# Mutations in a nanobody designed against a bacterial PatA-like N-terminal domain

Target, a bacterial PatA-like N-terminal domain-containing protein: MNMARSGKISSGMSGELIYINPVELFQLINSGGKSGKVDLIFHDGHATILFKEGEIIHASFADLKGKEALFALLSKRKGSFTYNTELAKKYEDLPVLGGFMGLLMEGLQRLDEEQGK

Starting nanobody (VHH): QVQLVESGGGLVQAGGSLRLSCAASGRTFSTYNMGWFRQAQGKEREFVATISSSNGSTYYTNSVKGRFTISRDDATNTVYLQMNSLKPEDTAIYYCAAFRLLLLPGRSPKRYVDYWGQGTQVTVSS

Structure prediction before any mutation:
């Protein structure tokens, strides 16, 4: 049972991306089947990722949206994050961007190709 | 350890359909995410589709979305790729792939596929 006090306790976590990078963080949320909002703060912008039951239903980073925003985050290693497990009702009907493992596989393949140049 | 064997490739006319099968041997098939990659002559192997072991969610590369469907049957240790509305550009060797969650902190992303099949040729004539 989660502790039920006044309803003010946020369920989530925060930290520095040097200790848990975006690839690892997103995999943990996916593997746990978790929902919620991840806000990531970088020197060059702010990103927001929404999860529903482990699947990504929204991604934004600066001017990028969707899977292109997600792919831009996979190489980030410096910054901070806040993960809140509450997902506002207005987002519950958003479609998934695609199956999480496939999105991750494509994004990491693109990163490999860029680094191999 | 897992062995993967593809079948169902062949020669087909443009606009036609094929169904690829990938039979897996090994005790832990149900714990693997499964996928298909393809390699056209003179090109690098490219991602085509995946299906998750945890919840069956799927993902397709843009060029095949709406035409190809991946599915899995854990009871028979088989993954399928139904390919409809085939185009000459789909001509390639198709490889079955098995992979698990990537939990390696800060490691290279190159090593996501744990097992590859030997491949099956698909040729689409115009």
């Amino acid at each position: 049972m989660n502790m039920a006090r006044s309803g003010k306790i946020s369920s989530g976590m925060s930290g520095e991306l040097i200790y848990i990078n975006p690839v690892e963080l997103f995999q943990l949320i996916n593997s746990g089947g978790k929902s919620g909002k991840v806000d990531l703060i970088f020197h060059d912008g702010h990103a927001t990722i929404l999860f529903k039951e482990g699947e990504i239903i929204h991604a934004s980073f600066a001017d990028l949206k969707g899977k292109e925003a997600l792919f831009a985050l996979l190489s980030k290693r410096k910054g901070s994050f806040t993960y809140n497990t509450e997902l506002a009702k207005k987002y519950e009907d958003l479609p998934v961007l695609g199956g999480f493992m496939g999105l991750l596989m494509e994004g990491l393949q693109r990163l490999d190709e860029e680094q191999g140049k | 350890q897992v062995q993967l064997v593809e079948s169902g490739g062949g020669l087909v006319q443009a606009g036609g359909s094929l169904r690829l099968s990938c039979a897996a041997s090994g005790r832990t098939f149900s714990t693997y995410n499964m996928g298909w990659f393809r390699q056209a002559q003179g090109k690098e192997r490219e991602f085509v589709a995946t299906i998750s072991s945890s919840n069956g969610s799927t993902y397709y590369t843009n060029s095949v979305k709406g035409r190809f469907t991946i599915s899995r049957d854990d009871a028979t240790n088989t993954v399928y790729l139904q390919m409809n509305s085939l185009k000459p550009e789909d001509t390639a060797i198709y490889y079955c792939a098995a992979f698990r969650l990537l939990l390696l902190p800060g490691r290279s992303p190159k090593r996501y596929v744990d097992y590859w099949g030997q491949g099956t040729q698909v040729t689409v004539s115009s």

The site is largely helical. Target Met101, Leu104, Met105 and Leu108 form a nonpolar patch beside Gly102, with polar residues such as Gln27, Glu55, Lys67 and Glu106 around it. Numbering is sequential along each chain and follows no antibody scheme.

All structures are computed, and every statement about binding is a prediction from a modeled interface, not a measurement. Each variant is made from the baseline, the best design up to that point, and compared with it.

## Asparagine 33 to isoleucine, proline 109 to leucine

The binder bearing Ile33 and Leu109 is predicted to fall far below the baseline. Originally, Asn33 in CDR1 rests against target Met101, and Pro109 in CDR3 against target Leu108. Both replacements are hydrophobic, yet the variant cannot be placed reliably, so shape may matter as much as greasiness here.

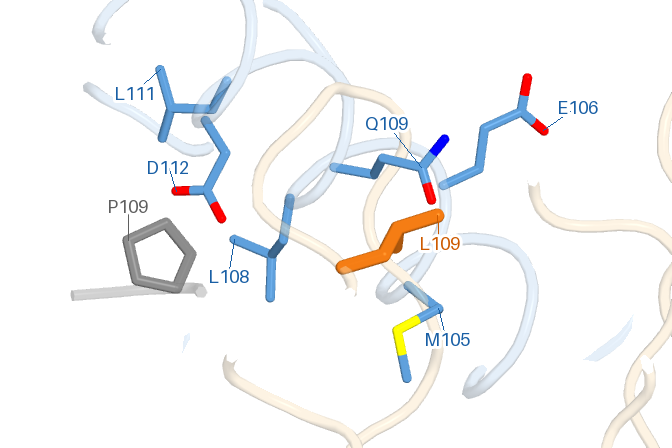
Proline 109 to leucine, overlaid on the baseline pose near target Met105 and Leu108, with old side chains gray, new ones orange and target residues blue. Each close-up shows one of several predicted models, with close polar atoms joined by dashes; the description keeps to bonds found in a majority of the models.

## Leucine 101 to valine, lysine 110 to serine, tyrosine 112 to alanine

With Val101, Ser110 and Ala112, predicted binding drops sharply. In the baseline CDR3, Leu101 meets target Met101, Lys110 makes a backbone hydrogen bond to target Asp112, and Tyr112 covers target Met105 and Leu108. No dependable pose emerges, plausibly because shrinking all three removes too much contact surface.

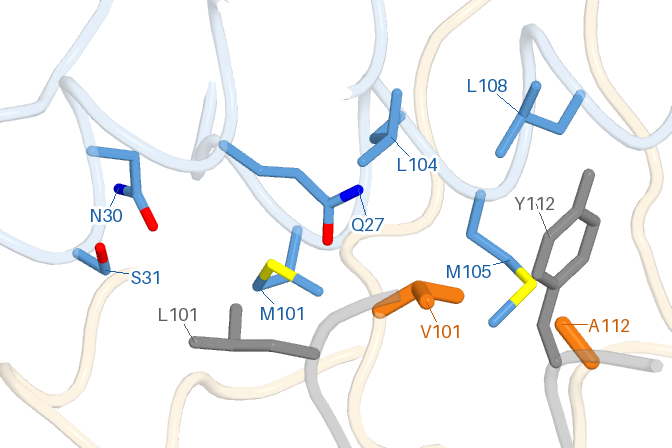
Leucine 101 to valine and tyrosine 112 to alanine, overlaid on the baseline pose near target Met101, Met105 and Leu108.

## Asparagine 33 to aspartate, leucine 102 to serine

The binder with Asp33 and Ser102 is predicted to outbind the baseline by a wide margin and becomes the new baseline. Asp33 keeps the contact with target Met101. In CDR3, Leu102 only grazes target Gln27, and Ser102 has no steady partner.

Elsewhere, binder Tyr112 gains contact with target Gln27, while binder Ser57 loses its hydrogen bond to target Glu55 and binder Leu101 leaves target Met101. These shifts do not readily explain so large a gain.

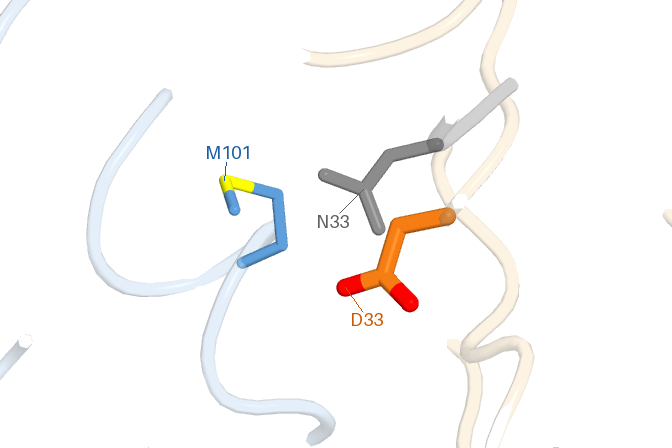
Asparagine 33 to aspartate beside target Met101.

## Serine 57 to arginine, phenylalanine 99 to glutamine, tyrosine 112 to phenylalanine

Swap in Arg57, Gln99 and Phe112, and the modeled binder ends up much weaker, with an uncertain pose. Ser57 in CDR2 only skims the target, but Phe99 in CDR3 lies against target Met101 and Met105, which should suit a ring better than a polar amide. Phe112 also lacks the hydroxyl available for Tyr112's hydrogen bond to target Gln27. The three effects cannot be separated.

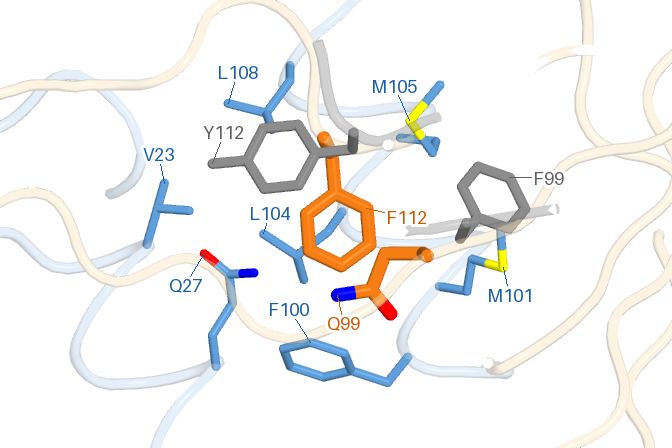
Tyrosine 112 to phenylalanine and phenylalanine 99 to glutamine near target Gln27, Met101 and Met105.

## Leucine 101 to phenylalanine, arginine 107 to asparagine, proline 109 to valine

Introducing Phe101, Asn107 and Val109 increases predicted affinity, and all three are carried forward. Phe101 reaches target Gln27 and Ser31, where leucine has no lasting contact. Asn107 hydrogen-bonds to target Gln115, whereas arginine merely brushes target Leu108 and Asp112. Val109 keeps target Leu108 and trades Gln109 for Met105, a better match for a nonpolar side chain.

Nearby, the binder's Ser102 backbone gains a hydrogen bond to target Gln27, and binder Leu103 moves from that residue to target Glu24. The benefit may be shared across the loop.

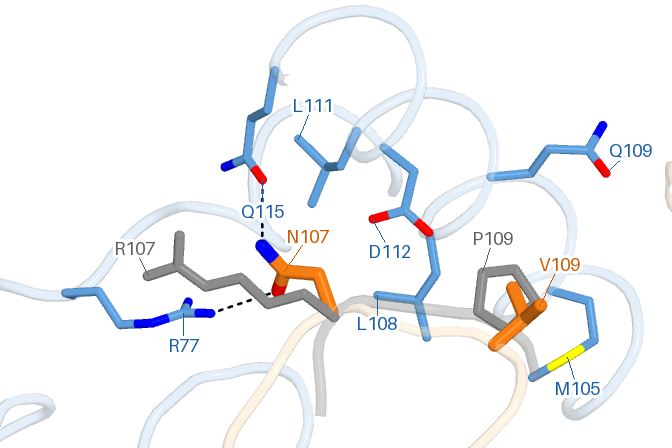
Arginine 107 to asparagine and proline 109 to valine near target Met105, Leu108 and Gln115.

## Tyrosine 59 to leucine, serine 102 to alanine

Introduced into the baseline, Leu59 and Ala102 produce a large loss in predicted binding, and no reliable pose. Tyr59 in CDR2 hydrogen-bonds to target Lys67 and lies across target Gly102, Leu103 and Glu106. Leucine offers neither its flat ring nor its hydroxyl. Ser102 bonds through its backbone, which alanine retains, making the tyrosine the likelier loss.

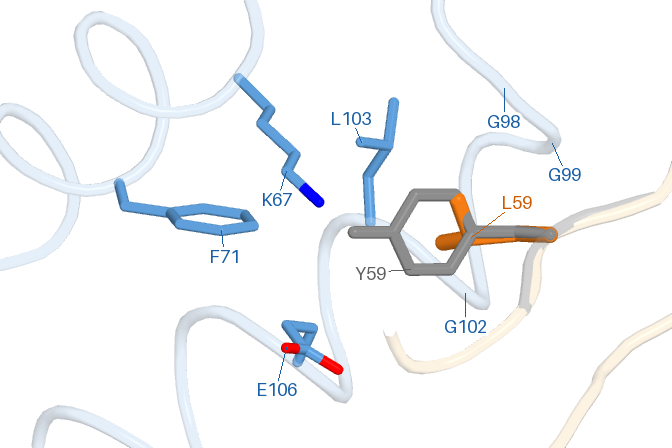
Tyrosine 59 to leucine, overlaid on the baseline pose near target Lys67, Gly102 and Glu106.

## Serine 52 to glutamate, leucine 103 to alanine, tyrosine 112 to asparagine

The binder bearing Glu52, Ala103 and Asn112 is predicted to underperform the baseline badly, and its placement is unresolved. Ser52 in CDR2 sits near target Glu55, which could repel a glutamate. Ala103 shortens the side chain touching target Glu24, and Asn112 replaces a ring spanning target Gln27, Leu104, Met105 and Leu108. Any of these could contribute.

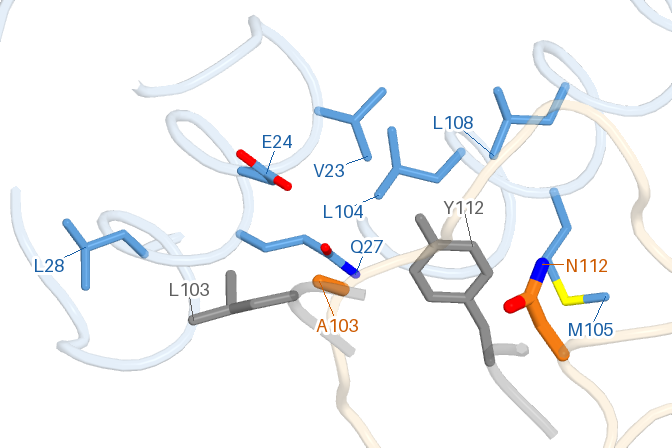
Tyrosine 112 to asparagine and leucine 103 to alanine near target Glu24, Gln27 and Leu104.

## Threonine 58 to lysine, tyrosine 59 to phenylalanine

With Lys58 and Phe59, computed binding goes down steeply, and the complex cannot be modeled with confidence. Binder Thr58 forms a backbone-to-backbone hydrogen bond with target Gly99, which lysine could in principle preserve. Phe59 keeps the ring but cannot hydrogen-bond to target Lys67. That suggests the hydroxyl matters, although the added positive charge may also hurt.

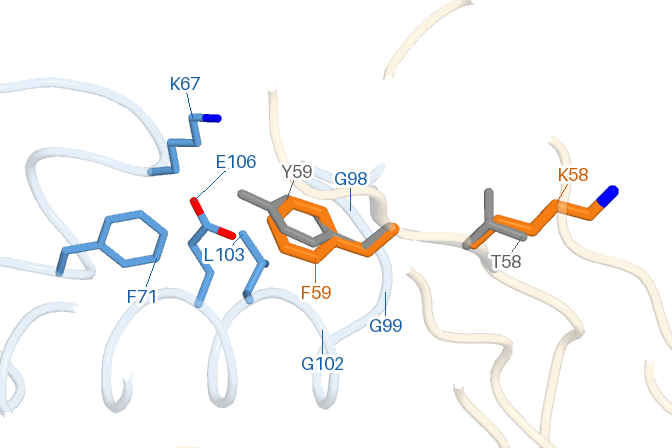
Tyrosine 59 to phenylalanine and threonine 58 to lysine, overlaid on the baseline pose near target Lys67 and Gly99.

## Asparagine 107 to arginine, tyrosine 112 to leucine

The binder with Arg107 and Leu112 trails far behind the baseline in predicted binding. Arg107 gives up the hydrogen bond to target Gln115 and only grazes target Leu108. Leu112 holds target Met105 but loses Gln27, Leu104 and Leu108, suggesting that it cannot cover what a ring does. Binder Tyr59 also loses side-by-side contact with target Lys67.

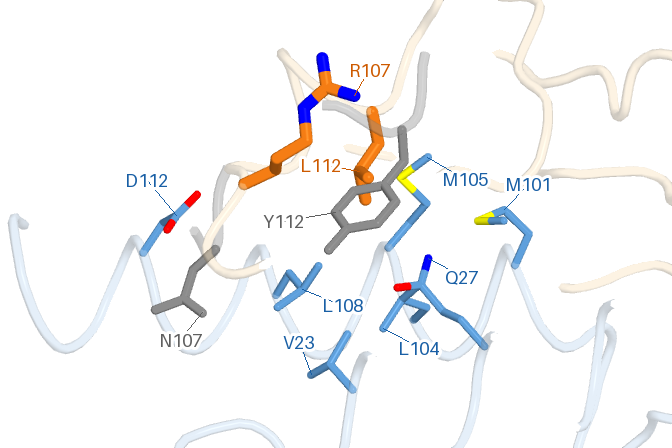
Tyrosine 112 to leucine and asparagine 107 to arginine near target Leu104, Met105 and Leu108.

## Threonine 58 to tyrosine, tyrosine 59 to leucine, phenylalanine 101 to arginine

Swap in Tyr58, Leu59 and Arg101, and the binder is predicted to be far weaker, with no settled pose. The mutations add bulk beside the backbone bond to target Gly99, remove the hydroxyl that engages target Lys67, and replace the ring against target Gln27 and Ser31 with a flexible, charged chain. Loss of binder Tyr59 is again a suspect, though it is not isolated.

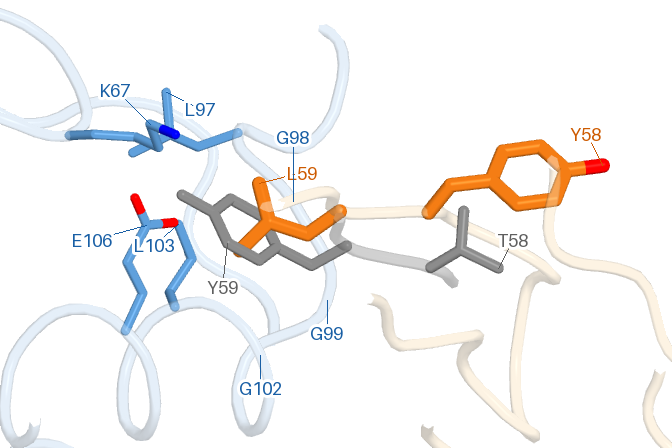
Tyrosine 59 to leucine and threonine 58 to tyrosine near target Lys67, Gly99 and Gly102.

## Serine 57 to proline, tyrosine 112 to phenylalanine

Introducing Pro57 and Phe112 raises predicted affinity, and this variant becomes the baseline. Pro57 nestles against target Glu55, Val96 and Gly99, which serine only skims, and its ring may also stiffen CDR2. Phe112 preserves the contacts with target Gln27, Leu104, Met105 and Leu108, so the hydroxyl appears dispensable. Binder Asp33 also regains contact with target Met101.

In hindsight, the earlier loss involving Phe112 more likely arises from its companions, Arg57 and Gln99.

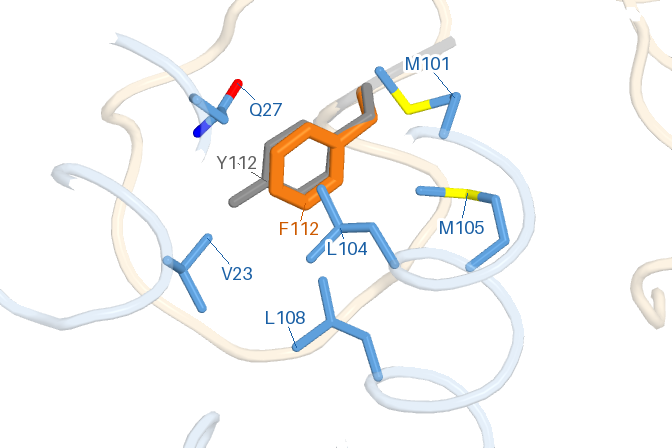
Tyrosine 112 to phenylalanine among target Gln27, Leu104, Met105 and Leu108.

## Asparagine 107 to arginine, phenylalanine 112 to leucine

In this baseline, Arg107 and Leu112 produce a large loss in computed binding. Asn107 contacts target Leu111 and Asp112 and hydrogen-bonds to target Gln115, while arginine just brushes target Leu108. Leu112 keeps target Met105 and Leu108 but not Gln27 or Leu104. A new contact between binder Leu103 and target Leu28 apparently fails to compensate.

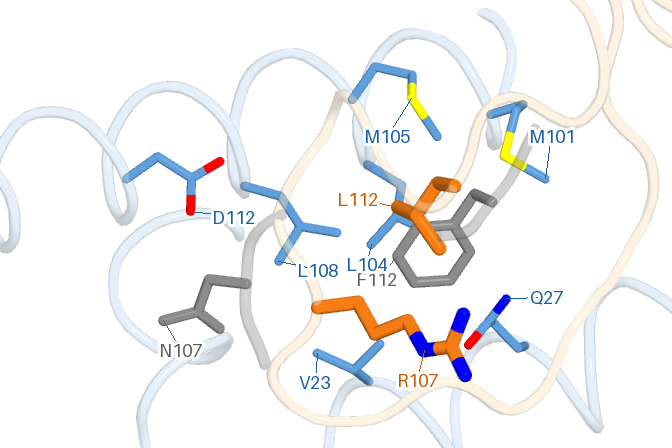
Phenylalanine 112 to leucine and asparagine 107 to arginine near target Gln27, Leu104 and Leu108.

## Phenylalanine 99 to valine, phenylalanine 112 to threonine

The binder bearing Val99 and Thr112 is predicted to perform far worse than the baseline and has no trustworthy pose. The two original rings flank target Met105, with Phe99 also reaching target Met101 and Phe112 reaching target Leu104 and Leu108. Short, branched side chains probably leave this patch poorly covered.

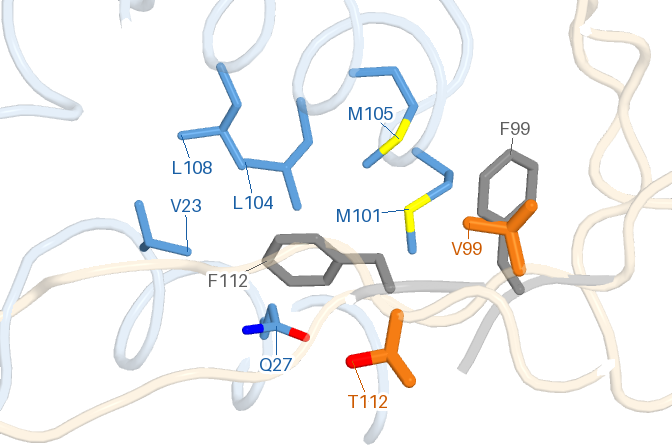
Phenylalanine 112 to threonine and phenylalanine 99 to valine, overlaid on the baseline pose near target Met101 and Met105.

## Arginine 100 to proline, serine 102 to tyrosine

With Pro100 and Tyr102, predicted binding falls heavily and the pose is undetermined. Binder Arg100 has only glancing contact with target Gln27 and Met101, and Ser102 bonds to target Gln27 through its backbone. Side-chain contacts therefore explain little. Proline's restricted backbone or tyrosine's bulk may distort CDR3.

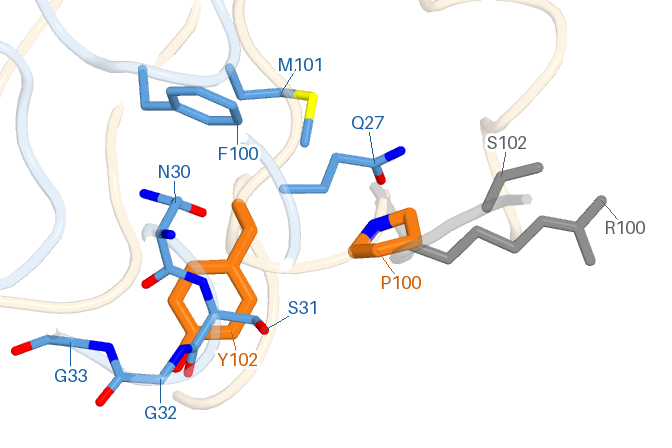
Serine 102 to tyrosine and arginine 100 to proline, overlaid on the baseline pose near target Gln27, Ser31 and Met101.

## Proline 57 to asparagine, serine 102 to isoleucine, phenylalanine 112 to leucine

The binder with Asn57, Ile102 and Leu112 is expected to underperform the baseline greatly, and it finds no convincing placement. It gives up the proline against target Val96 and Gly99, adds bulk beside the backbone bond to target Gln27, and loses the ring over target Leu104. Leu112 has reduced reach in earlier variants, but the blame may be shared.

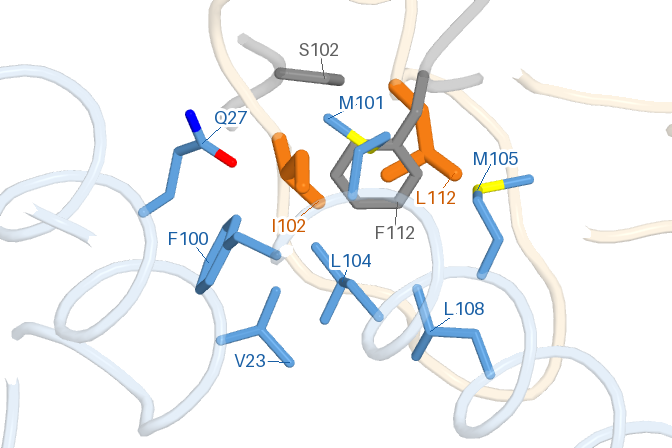
Phenylalanine 112 to leucine and serine 102 to isoleucine near target Gln27, Leu104 and Met105.

## Proline 57 to arginine, phenylalanine 99 to leucine, asparagine 107 to arginine

Swap in Arg57, Leu99 and Arg107, and the modeled binder ends up weaker. Arg57 keeps target Glu55 and Val96 but loses Gly99, while Leu99 keeps target Met101 but loses Met105. Arg107 retains the hydrogen bond to target Gln115, yet leaves Leu111 and Asp112 and approaches the like charge of target Arg77.

Binder Asn55 gains a hydrogen bond to target Glu55, and binder Asp33 loses target Met101. The milder decline than in other variants restoring Arg107 may reflect the retained Phe112.

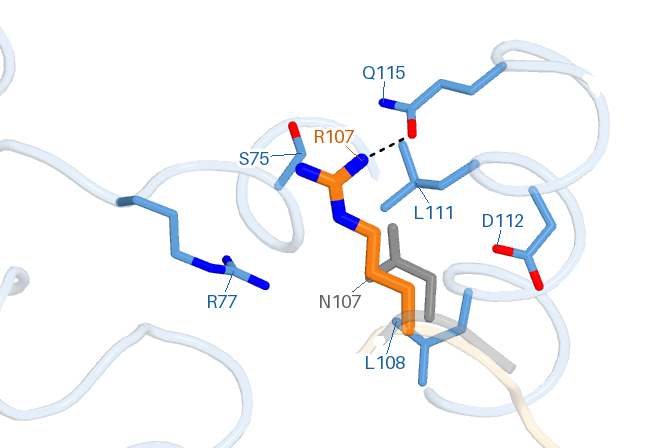
Asparagine 107 to arginine near target Arg77, Asp112 and Gln115.

## Leucine 103 to isoleucine, phenylalanine 112 to glutamate

Introducing Ile103 and Glu112 greatly decreases predicted affinity and leaves no credible pose. Isoleucine is a modest change to the side chain touching target Glu24. Glutamate is the likelier cause, since it would put a charge against nonpolar target Leu104, Met105 and Leu108.

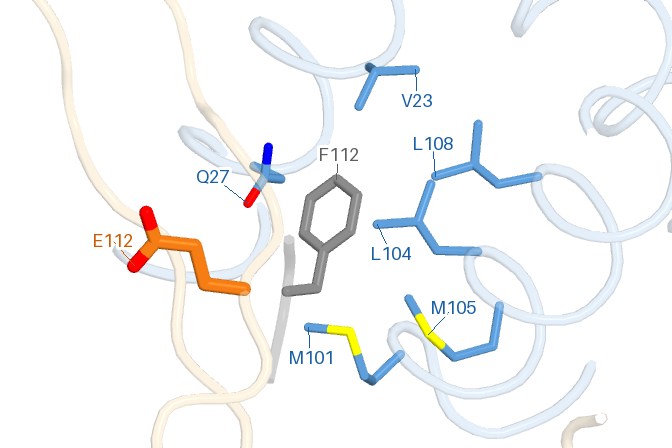
Phenylalanine 112 to glutamate, overlaid on the baseline pose near target Leu104, Met105 and Leu108.

## The final design

The best design is the variant that introduces Pro57 and Phe112, and it also carries Asp33, Phe101, Ser102, Asn107 and Val109. It is predicted to bind far better than the starting nanobody, with a confidently modeled interface.

Final sequence: QVQLVESGGGLVQAGGSLRLSCAASGRTFSTYDMGWFRQAQGKEREFVATISSSNGPTYYTNSVKGRFTISRDDATNTVYLQMNSLKPEDTAIYYCAAFRFSLLPGNSVKRFVDYWGQGTQVTVSS

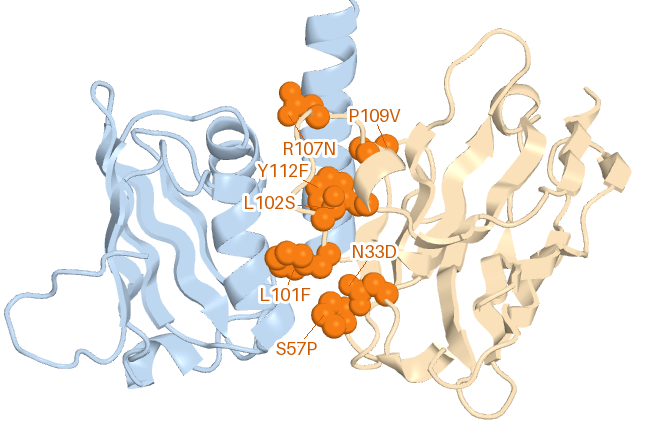
The final complex, with the target pale blue, the binder pale orange and side chains that differ from the start as orange spheres.

## What the target wants from a binder

The predictions favor broad nonpolar cover of target Met101, Leu104, Met105 and Leu108. Binder position 99 does best with phenylalanine and position 112 with phenylalanine or tyrosine, supported by Val109 and framework Phe37 and Phe47.

In CDR2, they favor Tyr59, whose ring lies over target Gly102 and whose hydroxyl can reach target Lys67. Compact Pro57 fits against target Val96, and Thr58 pairs its backbone with target Gly99. At the edges, the preferred combination has aromatic Phe101 and small Ser102 by target Gln27, neutral Asn107 bonding to target Gln115, and Asp33 beside target Met101.

The predictions disfavor small, aliphatic or charged replacements for the rings at binder positions 99 and 112, loss of Tyr59, bulk at 102, and a return to arginine at 107. Because every variant combines mutations, these preferences are inferred from recurring patterns, and no single mutation's effect is established.